The target is the phospholipase C accessory protein PlcR from Burkholderia.

Target sequence: MTNPAAASPVNFRAQLDGYAHERDALNVADRQARARSLLAQLRADADAGKLDPREASGLADLLLQDAEPDAGARQAAGDALRDHLRDLAMGERPASPARERQDADYVAQSRKIIDEVVRTVPDREQQRVALDSRLAELRRQIYGTDAPVTHGG

Starting binder sequence: MSPEEDYKELKEELKRKIRLLEKAIEKSEKKHGPNSNKTKSLKVKLIRYKAVAKAGPTDEGYWEMKQIKAEL

Predicted starting complex, target first:
Amino acid sequence: MTNPAAASPVNFRAQLDGYAHERDALNVADRQARARSLLAQLRADADAGKLDPREASGLADLLLQDAEPDAGARQAAGDALRDHLRDLAMGERPASPARERQDADYVAQSRKIIDEVVRTVPDREQQRVALDSRLAELRRQIYGTDAPVTHGG
Amino acid sequence: MSPEEDYKELKEELKRKIRLLEKAIEKSEKKHGPNSNKTKSLKVKLIRYKAVAKAGPTDEGYWEMKQIKAEL
Repeated sequence: MTNPAAASPVNFRAQLDGYAHERDALNVADRQARARSLLAQLRADADAGKLDPREASGLADLLLQDAEPDAGARQAAGDALRDHLRDLAMGERPASPARERQDADYVAQSRKIIDEVVRTVPDREQQRVALDSRLAELRRQIYGTDAPVTHGG
Repeated sequence: MSPEEDYKELKEELKRKIRLLEKAIEKSEKKHGPNSNKTKSLKVKLIRYKAVAKAGPTDEGYWEMKQIKAEL
């Protein structure tokens, strides 16, 4: 789930989950600051290939409601971020037949690993730790040392 | 069951829960007001569910859908 090479001490998904749980207790300024921090992390993860740019675009739209209450600022920030994420998505090449087979194999095996971890590990945070380790190993097995850093791989 | 069929079923369940959550938000807005802590908490939960629905067939998306399916 998370990439240990990320600069943040806590991965984006954990930060988003924390925000979702704490949001109602935060005042407007703190909520704004947390949403802005999440948006910065979202962009960093998309740049690093840790977050699919198309997924990032949807998450950004949702976070901007808290980060930029002013409609004009929200539109400007949203347009700039969407343009950036679009450029990242457009840089991807079409998959080859060999890569398509690798991707299909990865999807089948990763889902089995996720199902097993969810069934056998009760704590959500420990699930995330186990998945990070096991999915990284699976990526090495299927793709070698050039494993993709996106959510699909 | 094939991975595609399992994912499809999870996504349909997620879509159903999103619709139920949208209805719950409407009821909470009428009962508690649109800016109540109850209503805002439901809206943040909706953000999470919609983000998972938009993730597509990623590892994170699949794992999150399994978590959401297990929630009451």

All structures and outcomes here are computed predictions, not experimental measurements.

Q: In the binder, N37 rests on target D24, K40 grazes target R23, and E60 and E64 form salt bridges with target R13, R128 and R124. Would N37H, K40H, E60D and E64D hurt binding?

A: Yes, they are predicted to hurt, so the starting binder remains the parent sequence, on which each mutant is built. The mutant has no reliable placement on the target. Its shorter aspartates may struggle to reach the arginines.

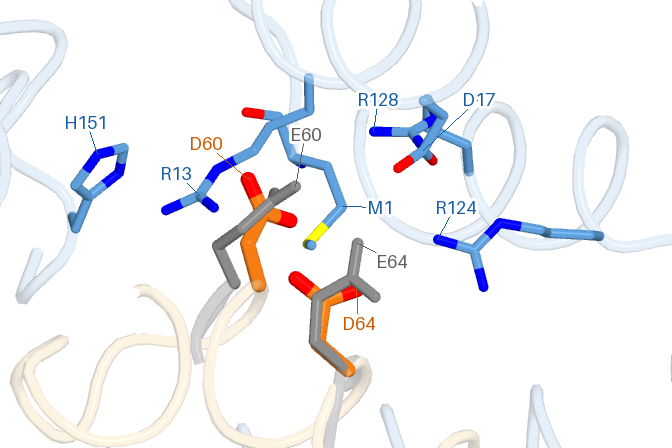
E60D and E64D overlaid on the parent's pose near target R13, R124 and R128, with old side chains gray, new ones orange and target residues blue. The close-ups each come from a single predicted structure, whose polar contacts are dashed; the description keeps to bonds found in a majority of the models.

Q: Binder D6 sits near the like-charged target D115, and binder Y7 leans on target R111. Do D6G and Y7G strengthen, weaken or preserve binding?

A: They weaken it, by this estimate. The pose is uncertain, but glycines may loosen the first helix and sacrifice packing, outweighing any relief from repulsion.

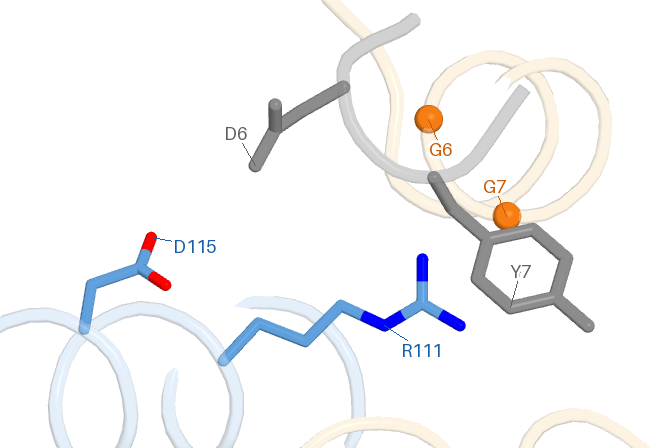
D6G and Y7G beside target R111 and D115.

Q: Binder E60 pairs with target R13 and R128, while binder Y62 lies against target R111 and I114 and hydrogen-bonds to D115. Do E60R and Y62F make the binder stickier?

A: No, far less sticky in the prediction, with no dependable pose. The charge reversal or the loss of tyrosine's hydrogen-bonding hydroxyl could be responsible.

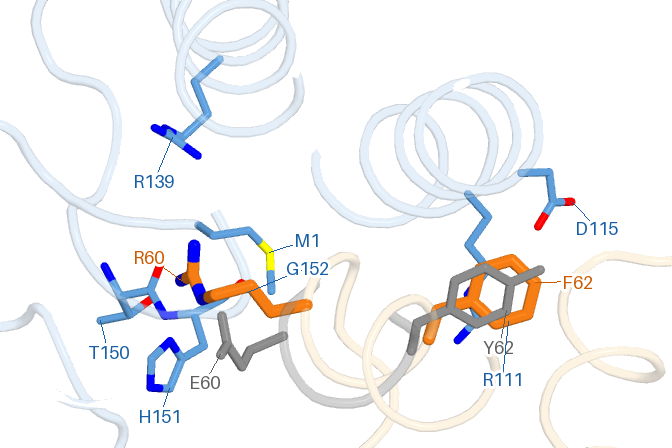
E60R and Y62F overlaid on the parent's pose near target R111, D115 and R139.

Q: Binder A51 touches target L59, and binder Y62 bonds to target D115. Would A51H and Y62L hurt binding?

A: Yes, they are predicted to hurt badly. No trustworthy pose emerges. Histidine may crowd a nonpolar spot, and leucine lacks both the ring and the hydroxyl of tyrosine.

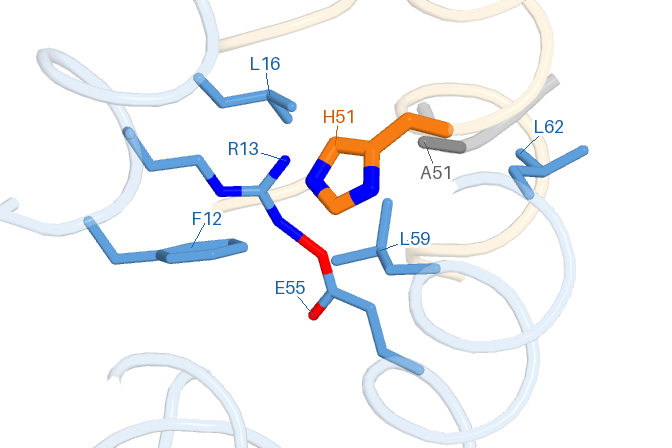
A51H overlaid on the parent's pose near target L16, L59 and L62.

Q: Binder N37 meets target D24, while binder Q67 contacts target R124 and hydrogen-bonds to Q127. What is the best estimate for N37Y with Q67Y?

A: Binding is expected to weaken. The new contacts are unclear, but bulky rings may fit these polar sites poorly.

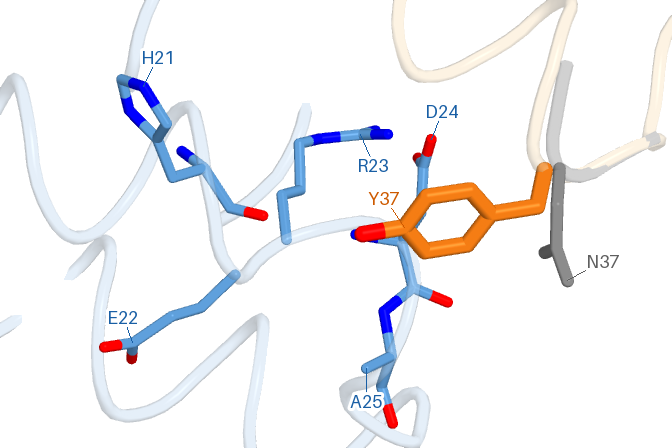
N37Y overlaid on the parent's pose near target H21, R23 and D24.

Q: Binder Y62 bonds to target D115, and binder W63 spreads across target I114, R124, Q127, R128 and L131. Do Y62E and W63Y make the binder stickier?

A: No, it is predicted to be much less sticky and cannot be placed reliably. Glutamate may repel target D115, and the smaller ring may pack differently.

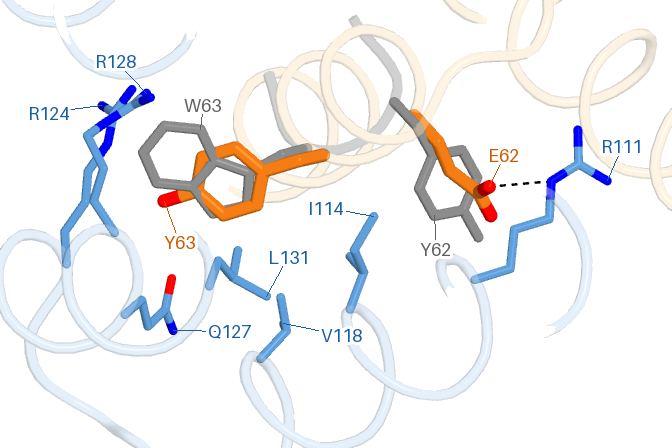
Y62E and W63Y among target R111, I114, Q127 and L131.

Q: Binder D6 and Y62 lie by target D115, binder N37 by target D24, and binder I47 against target L62. Would D6P, N37S, I47L and Y62W hurt binding?

A: Yes, a loss is predicted, and the pose is unresolved. Proline may disturb the first helix, though no single mutation can be blamed.

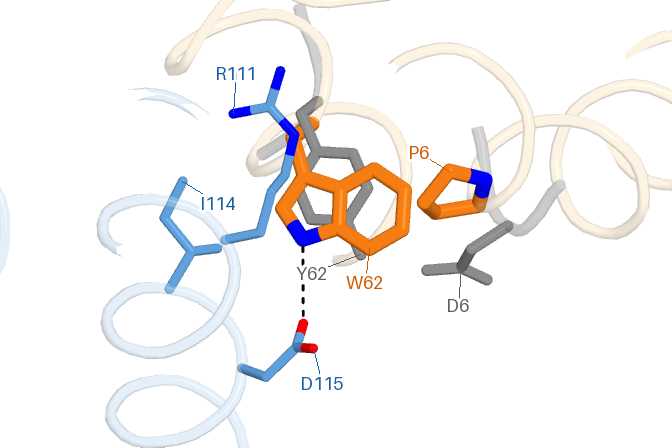
Y62W and D6P near target R111, I114 and D115.

Q: Binder R19 has no lasting contact, and binder I47 touches target L62. Do R19K and I47F strengthen, weaken or preserve binding?

A: They strengthen it, by this estimate, and this mutant becomes the parent sequence. The pose shifts, with F47 nestling among target L16, Y19, A20, R23 and L62, and binder K54 replacing A51 against target L59. Since K19 makes no steady contact, the likelier cause is the aromatic ring filling a largely hydrophobic patch.

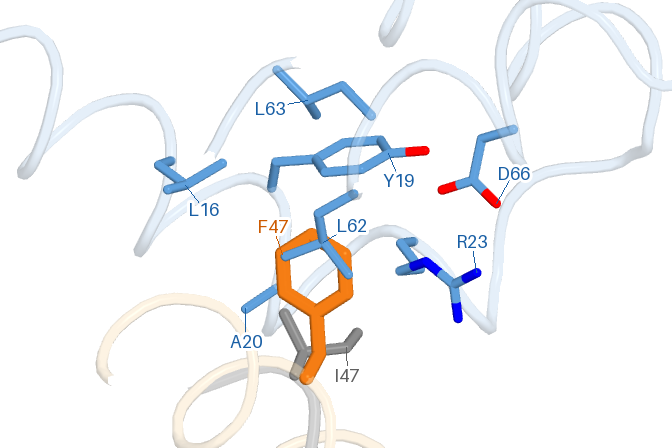
I47F among target L16, Y19, A20, R23 and L62, with the old binder overlaid on the mutant's pose.

Q: Binder K40 now brushes target D24, while binder E60 rests on target R13 and pairs with R128. Do K40P and E60R make the binder stickier?

A: No, about equally sticky by prediction, so neither is kept. P40 has no stable contact, R60 sits near the like-charged target R13, and binder K54 leaves target L59. The contacts do not explain why this costs so little.

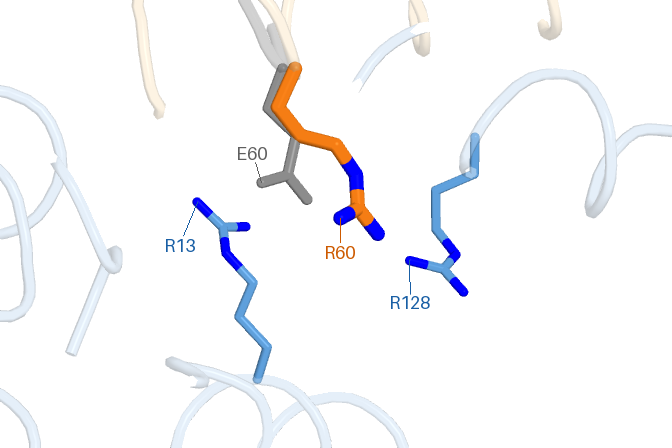
E60R beside target R13 and R128.

Q: Binder R48 skims target D17, A20 and H21, and binder K66 forms a salt bridge with target D115. Would R48V and K66R hurt binding?

A: Yes, a large loss is predicted, with no credible pose. Valine removes a positive charge near target D17 and suits helices less well, while arginine may alter the geometry of the bridge.

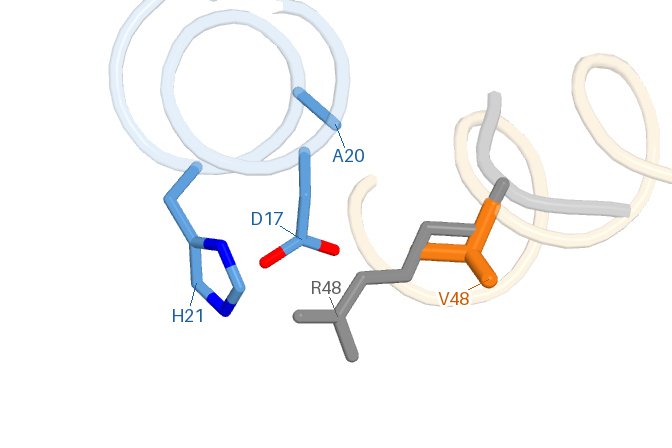
R48V overlaid on the parent's pose near target D17, A20 and H21.

Q: Binder S2, K8, N37 and G61 currently make no steady target contact. What is the best estimate for S2T, K8E, N37K and G61S?

A: Binding is expected to strengthen, and all four join the parent sequence. Only S61 reaches the target, lightly touching its R13, so the contacts offer little explanation.

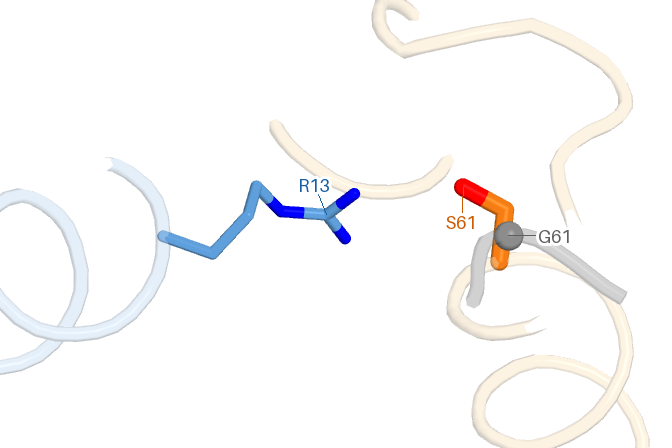
G61S beside target R13.

Q: Binder R48 now pairs with target D17 and hydrogen-bonds to H21, and binder K54 lies on target G58. Do R48F and K54E make the binder stickier?

A: No, less sticky as modelled. E54 still meets target G58, but F48 merely rests against target D17. Losing arginine's salt bridge and hydrogen bond is a plausible cause.

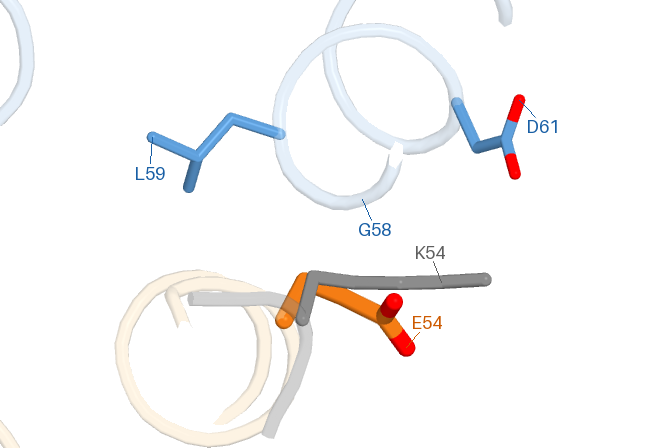
K54E near target G58, L59 and D61.

Q: In the binder, A55 touches target L59, T58 grazes target R13 and E55, Y62 bonds to target D115, and E71 has no regular partner. Would A55V, T58I, Y62W and E71M hurt binding?

A: Yes, they are predicted to hurt greatly. The pose is uncertain, but larger side chains at binder positions 55, 58 and 62 may crowd the interface.

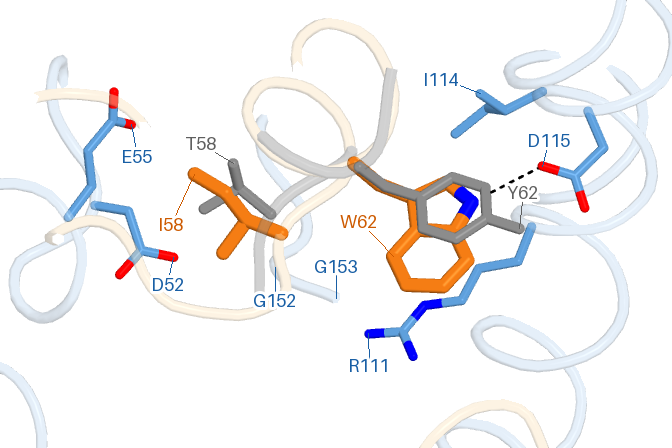
Y62W and T58I near target E55, R111, I114 and D115.

Q: Binder K43 forms a salt bridge with target D24, and binder A55 sits against target L59. Do K43N and A55K strengthen, weaken or preserve binding?

A: They weaken it sharply, by this estimate, leaving no reliable pose. Asparagine cannot keep the charge pair, and lysine may be too long and polar beside the target's leucine.

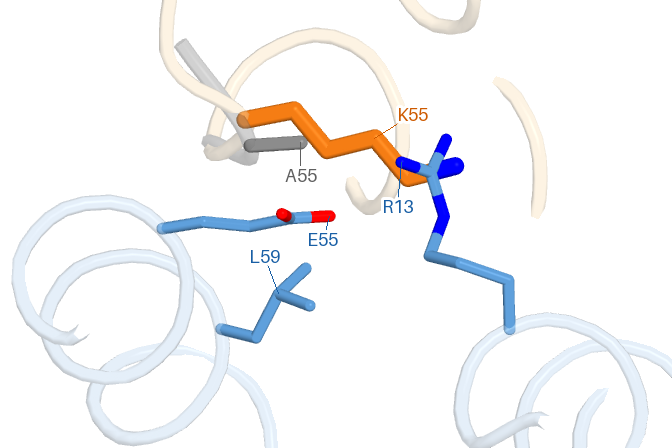
A55K overlaid on the parent's pose near target R13, E55 and L59.

Q: Binder T58 and E64 both brush target R13, and T58 also skims target E55. Do T58S and E64Y make the binder stickier?

A: No, the prediction is less sticky. S58 loses its contacts and Y64 only grazes target R13, although binder P3 gains contact with target A108. Removing a negative charge near the arginine may contribute.

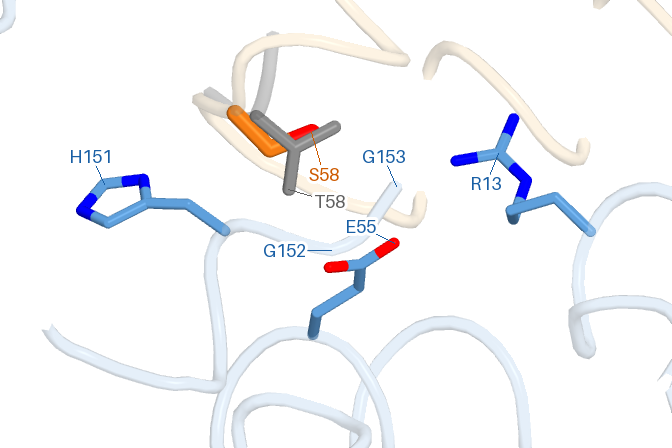
T58S near target R13, E55 and G152.

Q: Binder T58 lightly touches target R13 and E55, while binder W63 covers target I114, R128 and L131 and hydrogen-bonds to Q127. Would T58L and W63E hurt binding?

A: Yes, they are predicted to hurt severely. L58 meets target D52 and E55, E63 retains only target I114 and L131, and binder P3 loses its hold on target V107 and R111. A greasy residue against acids and a charged one against hydrophobic groups both look mismatched.

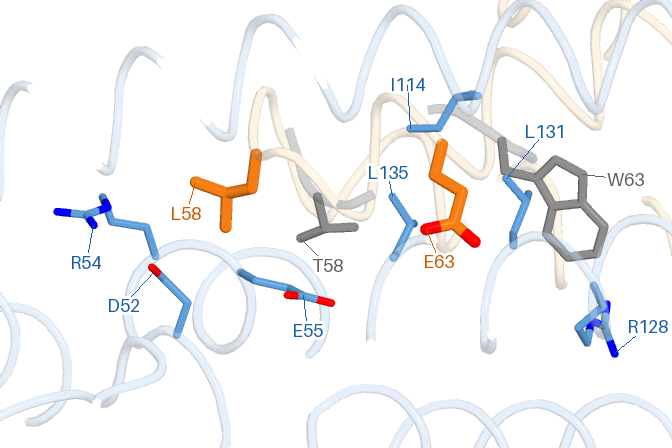
W63E and T58L near target D52, E55, I114 and L131.

Q: Binder V52 grazes target R13, and binder W63 spans target I114, Q127, R128 and L131. What is the best estimate for V52I with W63I?

A: Binding is expected to strengthen, and both enter the parent sequence. I52 still only grazes target R13. I63 keeps target I114 and L131, while binder K66 and Q67 gain contact with target V118. A compact hydrophobic residue may let the helix settle closer without burying a charge, as glutamate would.

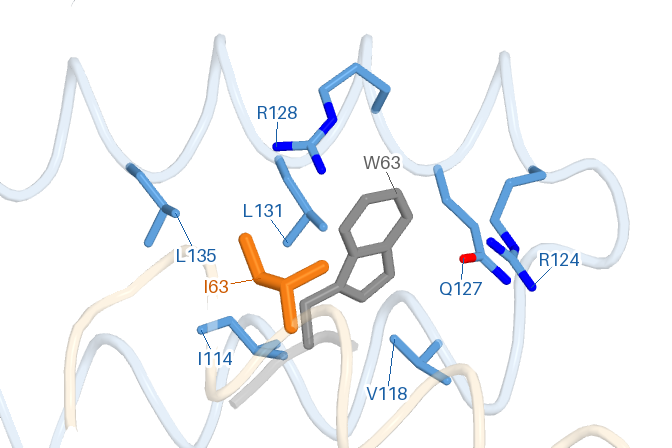
W63I among target I114, V118, Q127 and L131.

Q: Binder K17 and E29 lack steady contacts, F47 fills the patch around target Y19, and I63 touches target I114 and L131. Do K17F, E29K, F47I and I63W make the binder stickier?

A: No, far less sticky as modelled. The pose shifts, I47 reaches only target L62, and binder K43 loses its bridge to target D24. W63 regains its broad contacts, while F17 and K29 remain unengaged. The result fits a preference for F47 and I63 but does not separate their contributions.

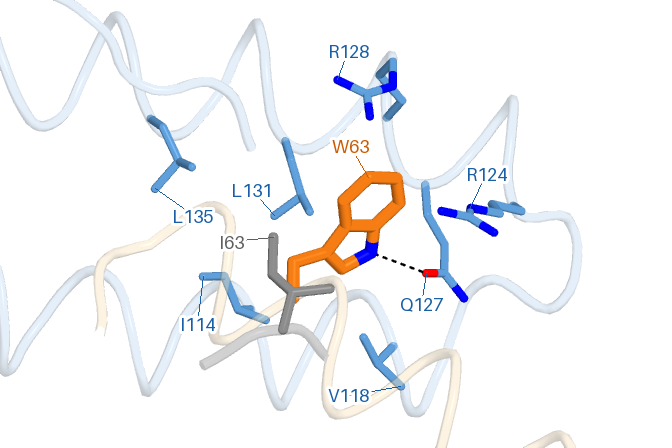
I63W among target I114, R124, Q127, R128 and L131.

The best design carries S2T, K8E, R19K, N37K, I47F, V52I, G61S and W63I. It has a confidently modelled interface and is predicted to bind far better than the start.

Final sequence: MTPEEDYEELKEELKRKIKLLEKAIEKSEKKHGPNSKKTKSLKVKLFRYKAIAKAGPTDESYIEMKQIKAEL

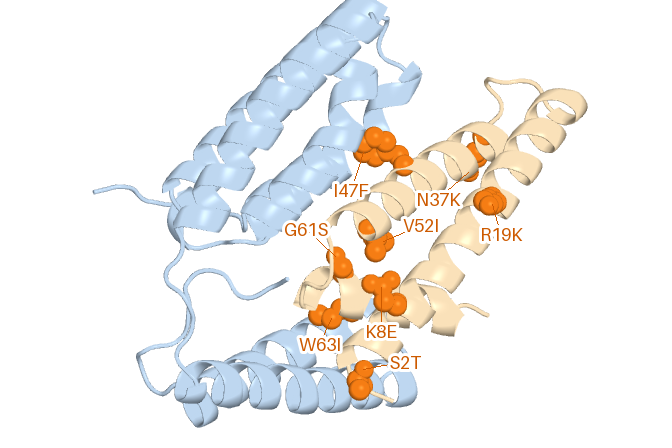
The final complex, with the target pale blue, the binder pale orange and side chains that differ from the start as orange spheres.

The predictions favor a binder with two hydrophobic anchors: an aromatic ring at position 47 against target L16, Y19, A20 and L62, and a compact aliphatic side chain at 63 against target I114 and L131. Around these, they favor positive binder residues at 43, 48 and 66, facing target D24, D17 and D115 respectively. They also favor binder Y62, which lies on target R111 and I114 and hydrogen-bonds to D115. Every mutant replacing it fares worse, though each carries other mutations too.

Binder E60, E64 and E71 pair with target R128, R13 and R124, although the charge at 60 appears dispensable in one mutant. Because the mutations come in groups, what to avoid is also an inference: the predictions lean against bulk at binder position 55, an acid at 63, removing the positive charges at 43 and 48, and glycine or proline in place of D6 and Y7.